Scientist: The target is an HNH domain-containing protein from Segatella copri, possibly just one domain of it. Where does our nanobody sit?

Colleague: Along a strand near the target's C-terminus and against neighbouring loops. Every structure and binding outcome here is computed, not measured.

Scientist: The target sequence is MGNSIKVNQKELISLWNKAKKVEGKPPAIWRKDIAGAWIRYDQYGKRTPYGWEVSYIRPLSKGGNRDFDNLQLLHWRNNKYKGEDYPVCRTCVSSDGNVNIEKIRIWQIE

The starting nanobody is QVQLVESGGGLVQAEGSLRLSCLVSGDIFGLAVLGWYRQAPGKQREFVARIGVYGRTKYADSVRGRFTISKDNSKKTLYLQMGSLQPEDTAVYYCRLNSESVYWGQGTQVTVSS

This is the structural model for those sequences.
């Protein structure tokens, strides 16, 4: 809740270009979030298998700002799992080949 | 299995430049805080620079303005561009990866002659 935001279409396209491209997949349709989860462009804001949200890297509650550099794309389950955690981040969806899988990943942002 | 392999060290004259590389095996590169540490003979290993998962950098005061840390996610490679080198920079330089665990490389020697 507190770590996701809504953006207009112009901003959405710019943010989509930040997400990880995958060789052999159309980059206008498919990307991966930082944890490795597949996301599909047209599933923005939907809680579907490839749904995704715009998220703060550093939550506002932890001193983050609304600048483009503090925004990222996350699979909706990863965004929910991360919540407002900072500077240690946890996610629950990654991928193996073309398939999203349940995989806990833990890392320090800084 | 995570492995870190440093390269680019060598002998250089004072005021010279070197670029160190650290190649990381495995899929954890993009979810890691990466850094450089150094150890001169008879001294403790000390922090040089680090770069966070999202690209924020931090430097030791002694190298700030002279060294630049960067990374290339597609090549899984961490870099340290070292400029205005001084004899006091002589050390073995180690790549460090911090993710779910801490990993170290075997080190690369940098020797700065006067």
């Amino acid at each position: 809740m507190g770590n996701s935001i809504k953006v207009n279409q112009k901003e959405l396209i710019s943010l989509w270009n930040k997400a990880k491209k995958v060789e052999g997949k159309p980059p206008a349709i498919w990307r991966k979030d930082i944890a490795g989860a597949w996301i599909r462009y047209d599933q923005y804001g939907k809680r579907t298998p490839y749904g995704w949200e715009v998220s703060y890297i550093r939550p506002l509650s932890k001193g983050g700002n609304r600048d483009f550099d503090n925004l990222q794309l996350l699979h909706w389950r990863n965004n929910k799992y991360k919540g407002e955690d900072y500077p240690v981040c946890r996610t629950c969806v990654s991928s193996d080949g073309n398939v999203n899988i349940e995989k806990i990943r833990i890392w320090q942002i800084e | 299995q995570v492995q870190l392999v440093e390269s680019g060290g060598g002998l250089v004259q004072a005021e010279g430049s070197l670029r160190l590389s650290c190649l990381v095996s495995g899929d954890i590169f993009g979810l890691a805080v990466l850094g450089w540490y150094r150890q001169a003979p008879g001294k403790q290993r000390e922090f040089v620079a680090r770069i966070g998962v999202y690209g924020r950098t931090k430097y030791a005061d002694s190298v700030r303005g002279r060294f630049t840390i960067s990374k290339d996610n597609s090549k899984k490679t961490l870099y340290l561009q070292m400029g205005s080198l001084q004899p006091e920079d002589t050390a073995v330089y180690y790549c460090r990866l911090n993710s779910e665990s801490v990993y170290w490389g075997q080190g690369t020697q940098v020797t700065v002659s006067s």

Numbering is sequential along each chain. What does G30T+L31F+A32S do in CDR1?

Colleague: Nanobody G30 grazes target I34, L31 packs against target I34, R105 and W107, and A32 has no steady partner. Throughout, replaced residues are the nanobody's and their partners the target's. This mutant comes out behind in the prediction, with no reliable pose to show why.

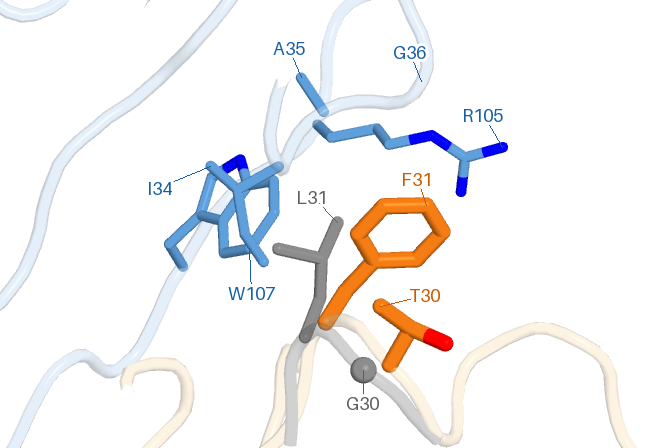
L31F and G30T near target I34, R105 and W107, with old side chains gray, new ones orange and target residues blue. Each close-up shows one of several predicted models, with close polar atoms joined by dashes; some don't hold up in repeat predictions, and the text doesn't count them.

Scientist: What about I28L+G52S+Y54F+R56L?

Colleague: I28 in CDR1 brushes R105. In CDR2, G52 skims I109 and E110, R56 rests on E110, and Y54 lies against I34, I57, Q72 and I109, hydrogen bonding to Q72. The mutant underperforms in silico and its placement is uncertain. Losing the tyrosine hydroxyl or arginine charge could matter, but neither is isolated.

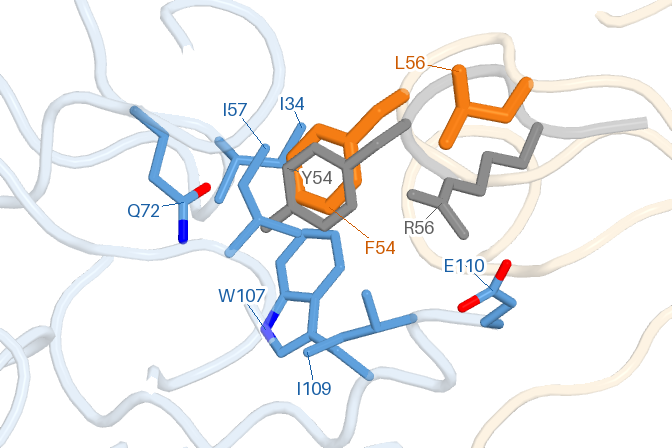
Y54F and R56L beside target I57, Q72 and E110.

Scientist: And V53I alone?

Colleague: V53, in CDR2, nestles against I34, W107 and I109, with a backbone hydrogen bond to I109. Isoleucine comes out behind in the prediction, without a dependable pose. Perhaps there is no room for an extra carbon where the backbones meet.

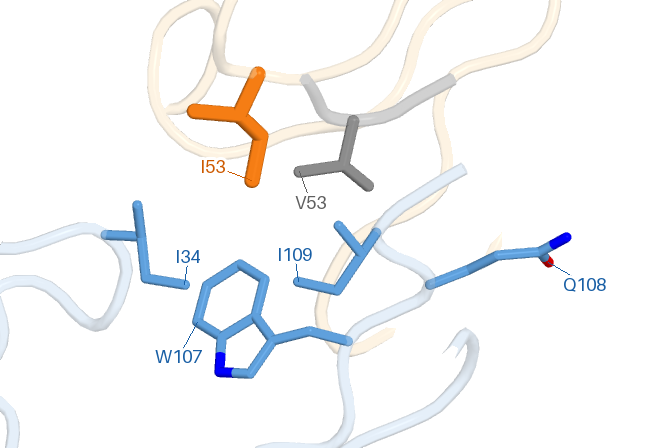
V53I among target I34, W107 and I109.

Scientist: How does L31F+A32S+S99L fare?

Colleague: L31 lies on I34, R105 and W107, A32 lacks a steady contact, and S99 in CDR3 just reaches I106 and W107. The mutant outperforms the start by a wide margin in silico and becomes the parent. F31 packs on R105 and W107 and makes a backbone hydrogen bond with Q108, S32 grazes Q108, and L99 covers I106, W107 and Q108. Leucine plausibly buries nonpolar surface that serine leaves open. The first mutant shares both CDR1 replacements but also carries G30T, so L99 cannot take sole credit.

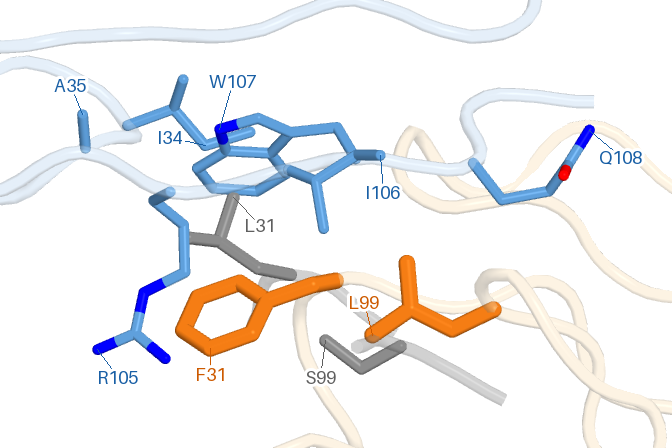
L31F and S99L along target R105, I106, W107 and Q108.

Scientist: What happens with S32A+V53T+Y54F?

Colleague: S32 brushes Q108, V53 sits on W107 and I109, and Y54 hydrogen bonds to Q72. The prediction puts this mutant far behind the parent, with no trustworthy pose. Threonine brings a hydroxyl to a nonpolar patch while phenylalanine removes one from a polar partner, and either might hurt.

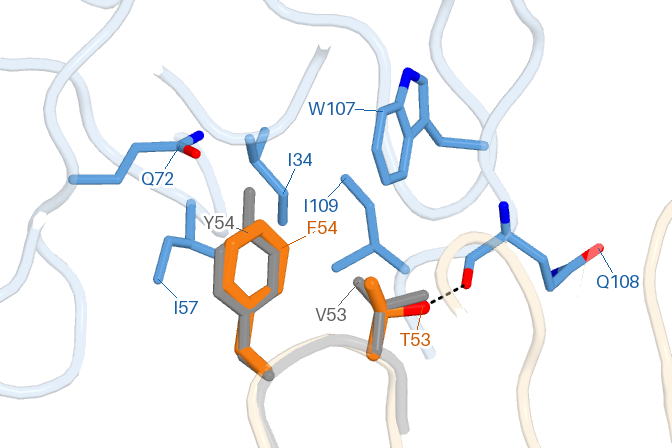
Y54F and V53T near target Q72, W107 and I109.

Scientist: And G30L+Y54K+R56S?

Colleague: G30 now skims W107, Y54 lies among I34, I57, Q72 and I109, and R56 lightly touches D69, N70 and E110. In silico the mutant underperforms badly and finds no settled position. Lysine lacks a flat ring for packing, and serine gives up a positive charge near two acidic residues, both possible costs.

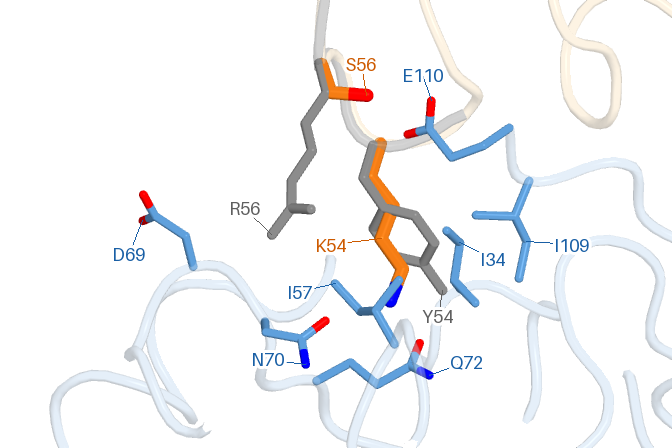
Y54K and R56S, laid onto the parent's pose, near target I57, D69, Q72 and E110.

Scientist: What does F31W do?

Colleague: F31 rests on R105 and W107, its backbone bonded to Q108. Tryptophan comes out far behind in the prediction, with no reliable pose. The double ring may be too bulky to fit while the backbones stay paired.

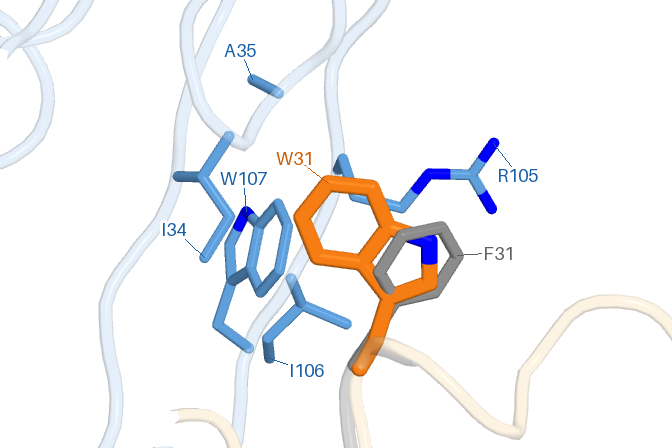
F31W, laid onto the parent's pose, beside target R105 and W107.

Scientist: How about G52M+V53I+Y54W?

Colleague: G52 grazes I109 and E110, V53 pairs with I109, and Y54 reaches I57 and Q72. This mutant underperforms heavily in silico and cannot be placed with confidence. Three consecutive residues grow, so crowding seems likely, and V53I is already unfavourable alone.

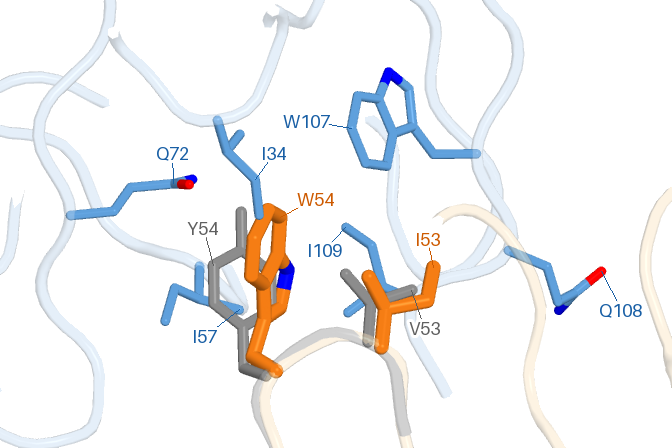
Y54W and V53I, laid onto the parent's pose, near target I57, Q72 and I109.

Scientist: And F31P+V53I+L99G?

Colleague: All three old residues press on W107, and F31 and V53 also bond to the target's backbone. The mutant comes out a long way behind in the prediction, its pose unresolved. Proline has no backbone NH to donate and glycine no side chain to pack, so the hold on the strand probably suffers in several places.

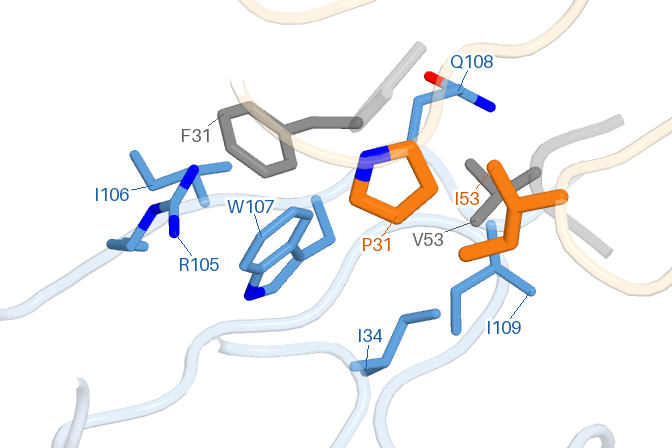
V53I and F31P around target R105, W107 and I109.

Scientist: What of S32D+V53E+Y54F?

Colleague: S32 is just within reach of Q108, V53 lies on W107 and I109, and Y54 bonds to Q72. In silico this mutant underperforms severely, with no dependable pose. Burying glutamate against nonpolar residues would be costly, and target E110 might repel the added acids.

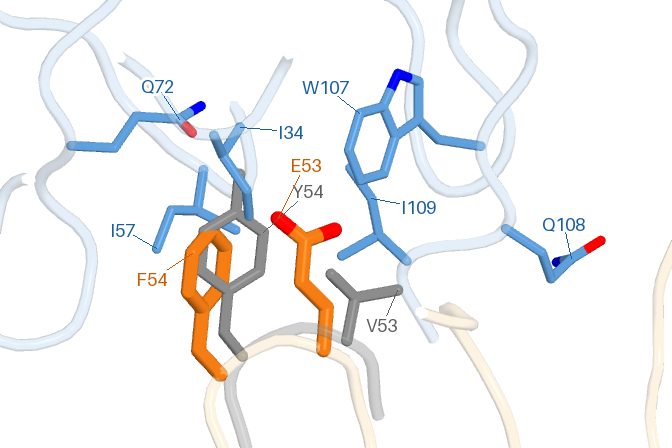
Y54F and V53E, laid onto the parent's pose, near target Q72, W107 and I109.

Scientist: What does Y54H do by itself?

Colleague: Y54 contacts I34, I57, Q72 and I109 and hydrogen bonds to Q72. Histidine comes out ahead in the prediction and joins the parent. It packs only on I57 and Q72, without that hydrogen bond, so the contacts don't explain the gain. A smaller polar ring may simply fit more easily.

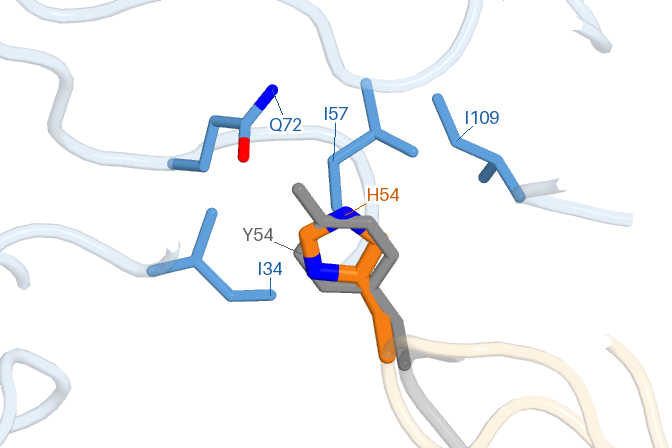
Y54H among target I34, I57, Q72 and I109.

Scientist: And G30F+F31M+R50K+G52A?

Colleague: G30 grazes W107, F31 lies on R105 and W107, R50 brushes E110, and G52 skims I109 and E110. The mutant outperforms in silico, and all four replacements carry forward. F30 still only grazes W107, M31 keeps phenylalanine's contacts, K50 has no steady partner, and A52 packs on E110. Elsewhere, nanobody D27 and R56 form salt bridges with target R105 and E110 respectively, and V53 regains I34, while H54 leaves Q72 and nanobody N98 leaves Q108. The charge pairs may help, but no single replacement earns the credit.

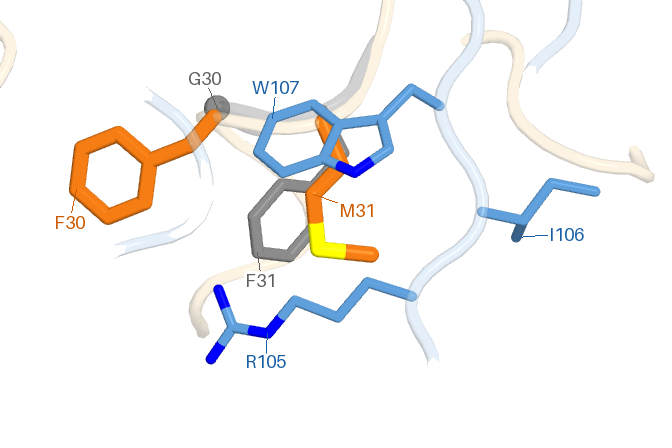
F31M and G30F beside target R105, I106 and W107.

Scientist: What if A52G goes in alone?

Colleague: A52 rests on E110. Glycine comes out far behind in the prediction. It only brushes I109, although H54 recovers Q72 and R56 hydrogen bonds to the backbone of D69. In this parent, the methyl group may fill a gap or steady the loop.

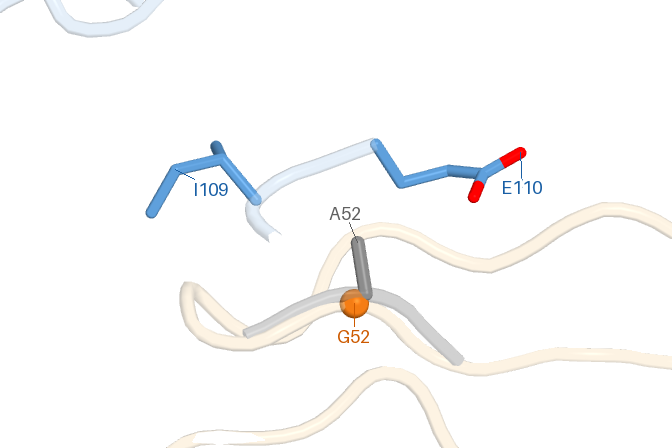
A52G next to target I109 and E110.

Scientist: And L99I?

Colleague: L99 covers I106, W107 and Q108. Its isomer underperforms sharply in silico, with no trustworthy pose. Isoleucine branches closer to the backbone, which suggests that shape matters here as well as hydrophobicity.

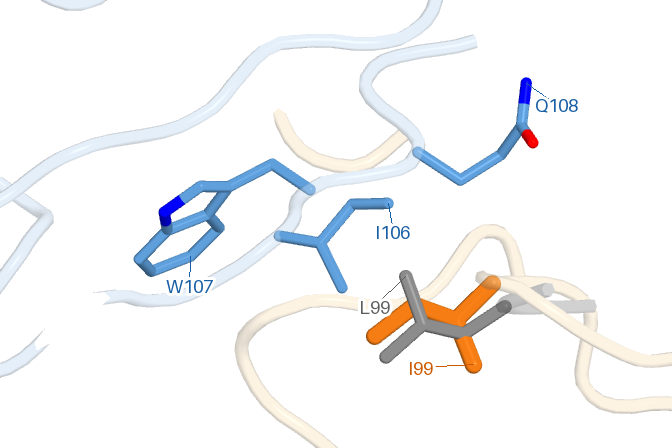
L99I, laid onto the parent's pose, against target I106, W107 and Q108.

Scientist: How does M31D+S32H+V33Y do?

Colleague: M31 lies on R105 and W107, S32 grazes Q108, and V33 packs on Q108 and E110. Both M31 and V33 make backbone hydrogen bonds with Q108. The prediction has this mutant far behind, its placement uncertain. Aspartate is a poor cover for tryptophan, and two new rings could crowd the paired backbones.

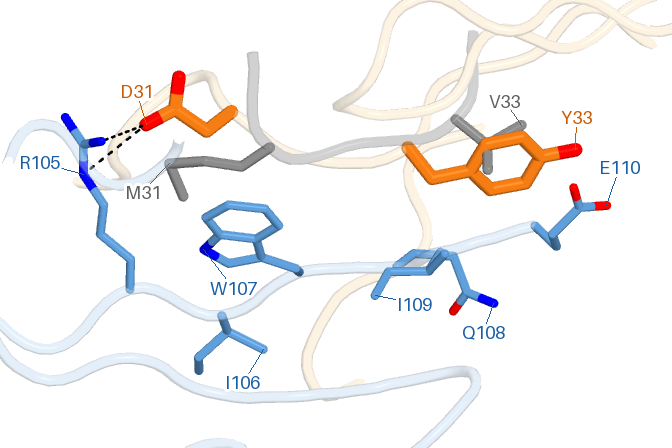
V33Y and M31D along target R105, W107, Q108 and E110.

Scientist: What about F30Y+A52G+L99F?

Colleague: F30 skims W107, A52 rests on E110, and L99 spans I106 to Q108. The mutant underperforms by a large margin in silico. Y30 meets target K20, G52 only brushes I109 and E110, and F99 shifts to R105 and W107. M31 gains A35 and trades its Q108 backbone bond for one to W107, V33 gains I109, and the D27 salt bridge disappears. The nanobody seems to slip along the strand, though A52G alone is already costly in this parent.

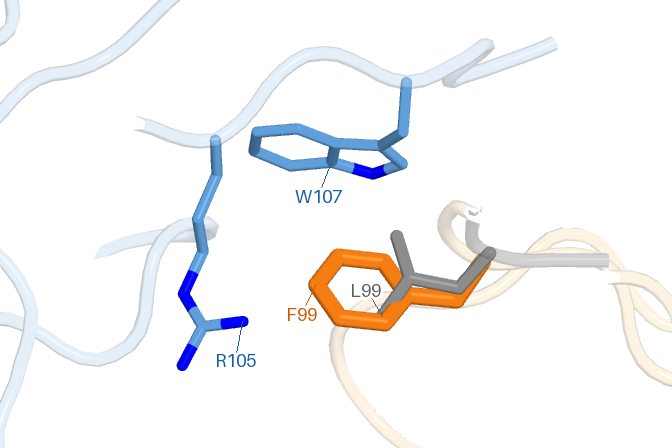
L99F by target R105 and W107, with the old binder laid onto the new pose.

Scientist: And M31F+V33L+A52G?

Colleague: M31 lies on R105 and W107, V33 on Q108 and E110, and A52 on E110. This mutant comes out ahead in the prediction and becomes the parent. F31 and L33 keep their predecessors' contacts, including both backbone bonds to Q108, while G52 grazes I109 and E110. H54 regains Q72, and R56 packs on I57 and hydrogen bonds to N70, though D27 loses its salt bridge. So glycine's cost depends on its surroundings. Perhaps the larger L33 fills in near E110, but its effect can't be separated from that of F31.

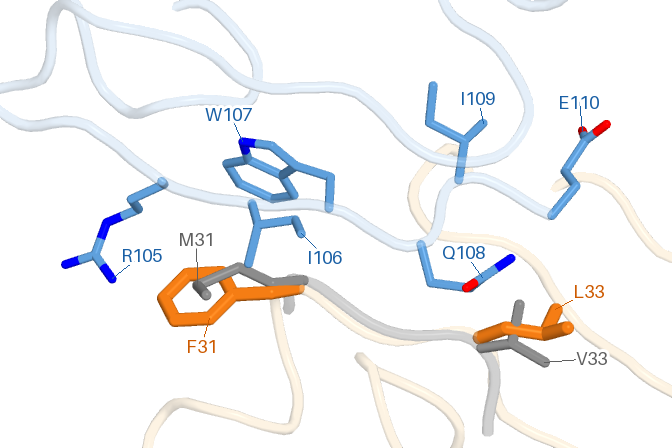
M31F and V33L along target R105, W107, Q108 and E110.

Scientist: What does F31Y do?

Colleague: F31 packs on R105 and W107 and bonds to the backbone of Q108. Tyrosine comes out about level in the prediction, so the parent stays. It keeps those contacts and adds a hydrogen bond to R105, which may only repay the cost of taking the polar groups away from water.

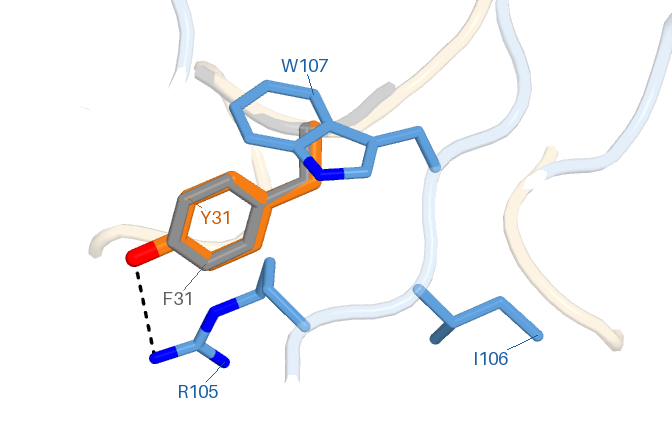
F31Y beside target R105, I106 and W107.

Scientist: Which design is best overall?

Colleague: The current parent, G30F+L31F+A32S+V33L+R50K+Y54H+S99L relative to the start. It comes out far ahead of the start in the prediction, with a confidently modelled interface.

Its sequence is QVQLVESGGGLVQAEGSLRLSCLVSGDIFFFSLLGWYRQAPGKQREFVAKIGVHGRTKYADSVRGRFTISKDNSKKTLYLQMGSLQPEDTAVYYCRLNLESVYWGQGTQVTVSS

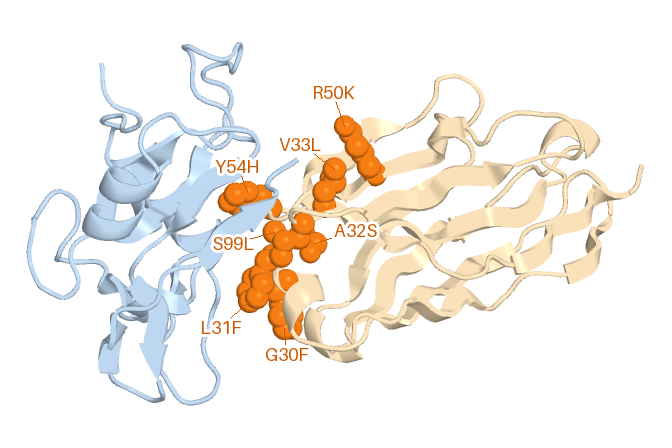
The whole final complex, with the target pale blue, the binder pale orange and side chains that differ from the start as orange spheres.

Scientist: So what does this target want from a binder?

Colleague: The predictions favor backbone pairing with its strand, from nanobody positions 31 and 33 to Q108 and from 53 to I109, surrounded by well-fitted nonpolar side chains. Position 31 takes phenylalanine or tyrosine over R105 and W107, with methionine also workable. Position 33 takes leucine or valine, 53 valine, and 99 leucine across I106 to Q108. Toward the target's loops, they favor histidine at 54, which hydrogen bonds to Q72 in the final model, and retain arginine at 56 for N70 and E110. Position 52 stays small, with glycine or alanine depending on its neighbours.

They argue against tryptophan at 31, isoleucine at 53 or 99 and, less certainly, acids or proline along the paired strand. Nanobody K58 also sits close to target R58, a like-charge pairing that remains untested.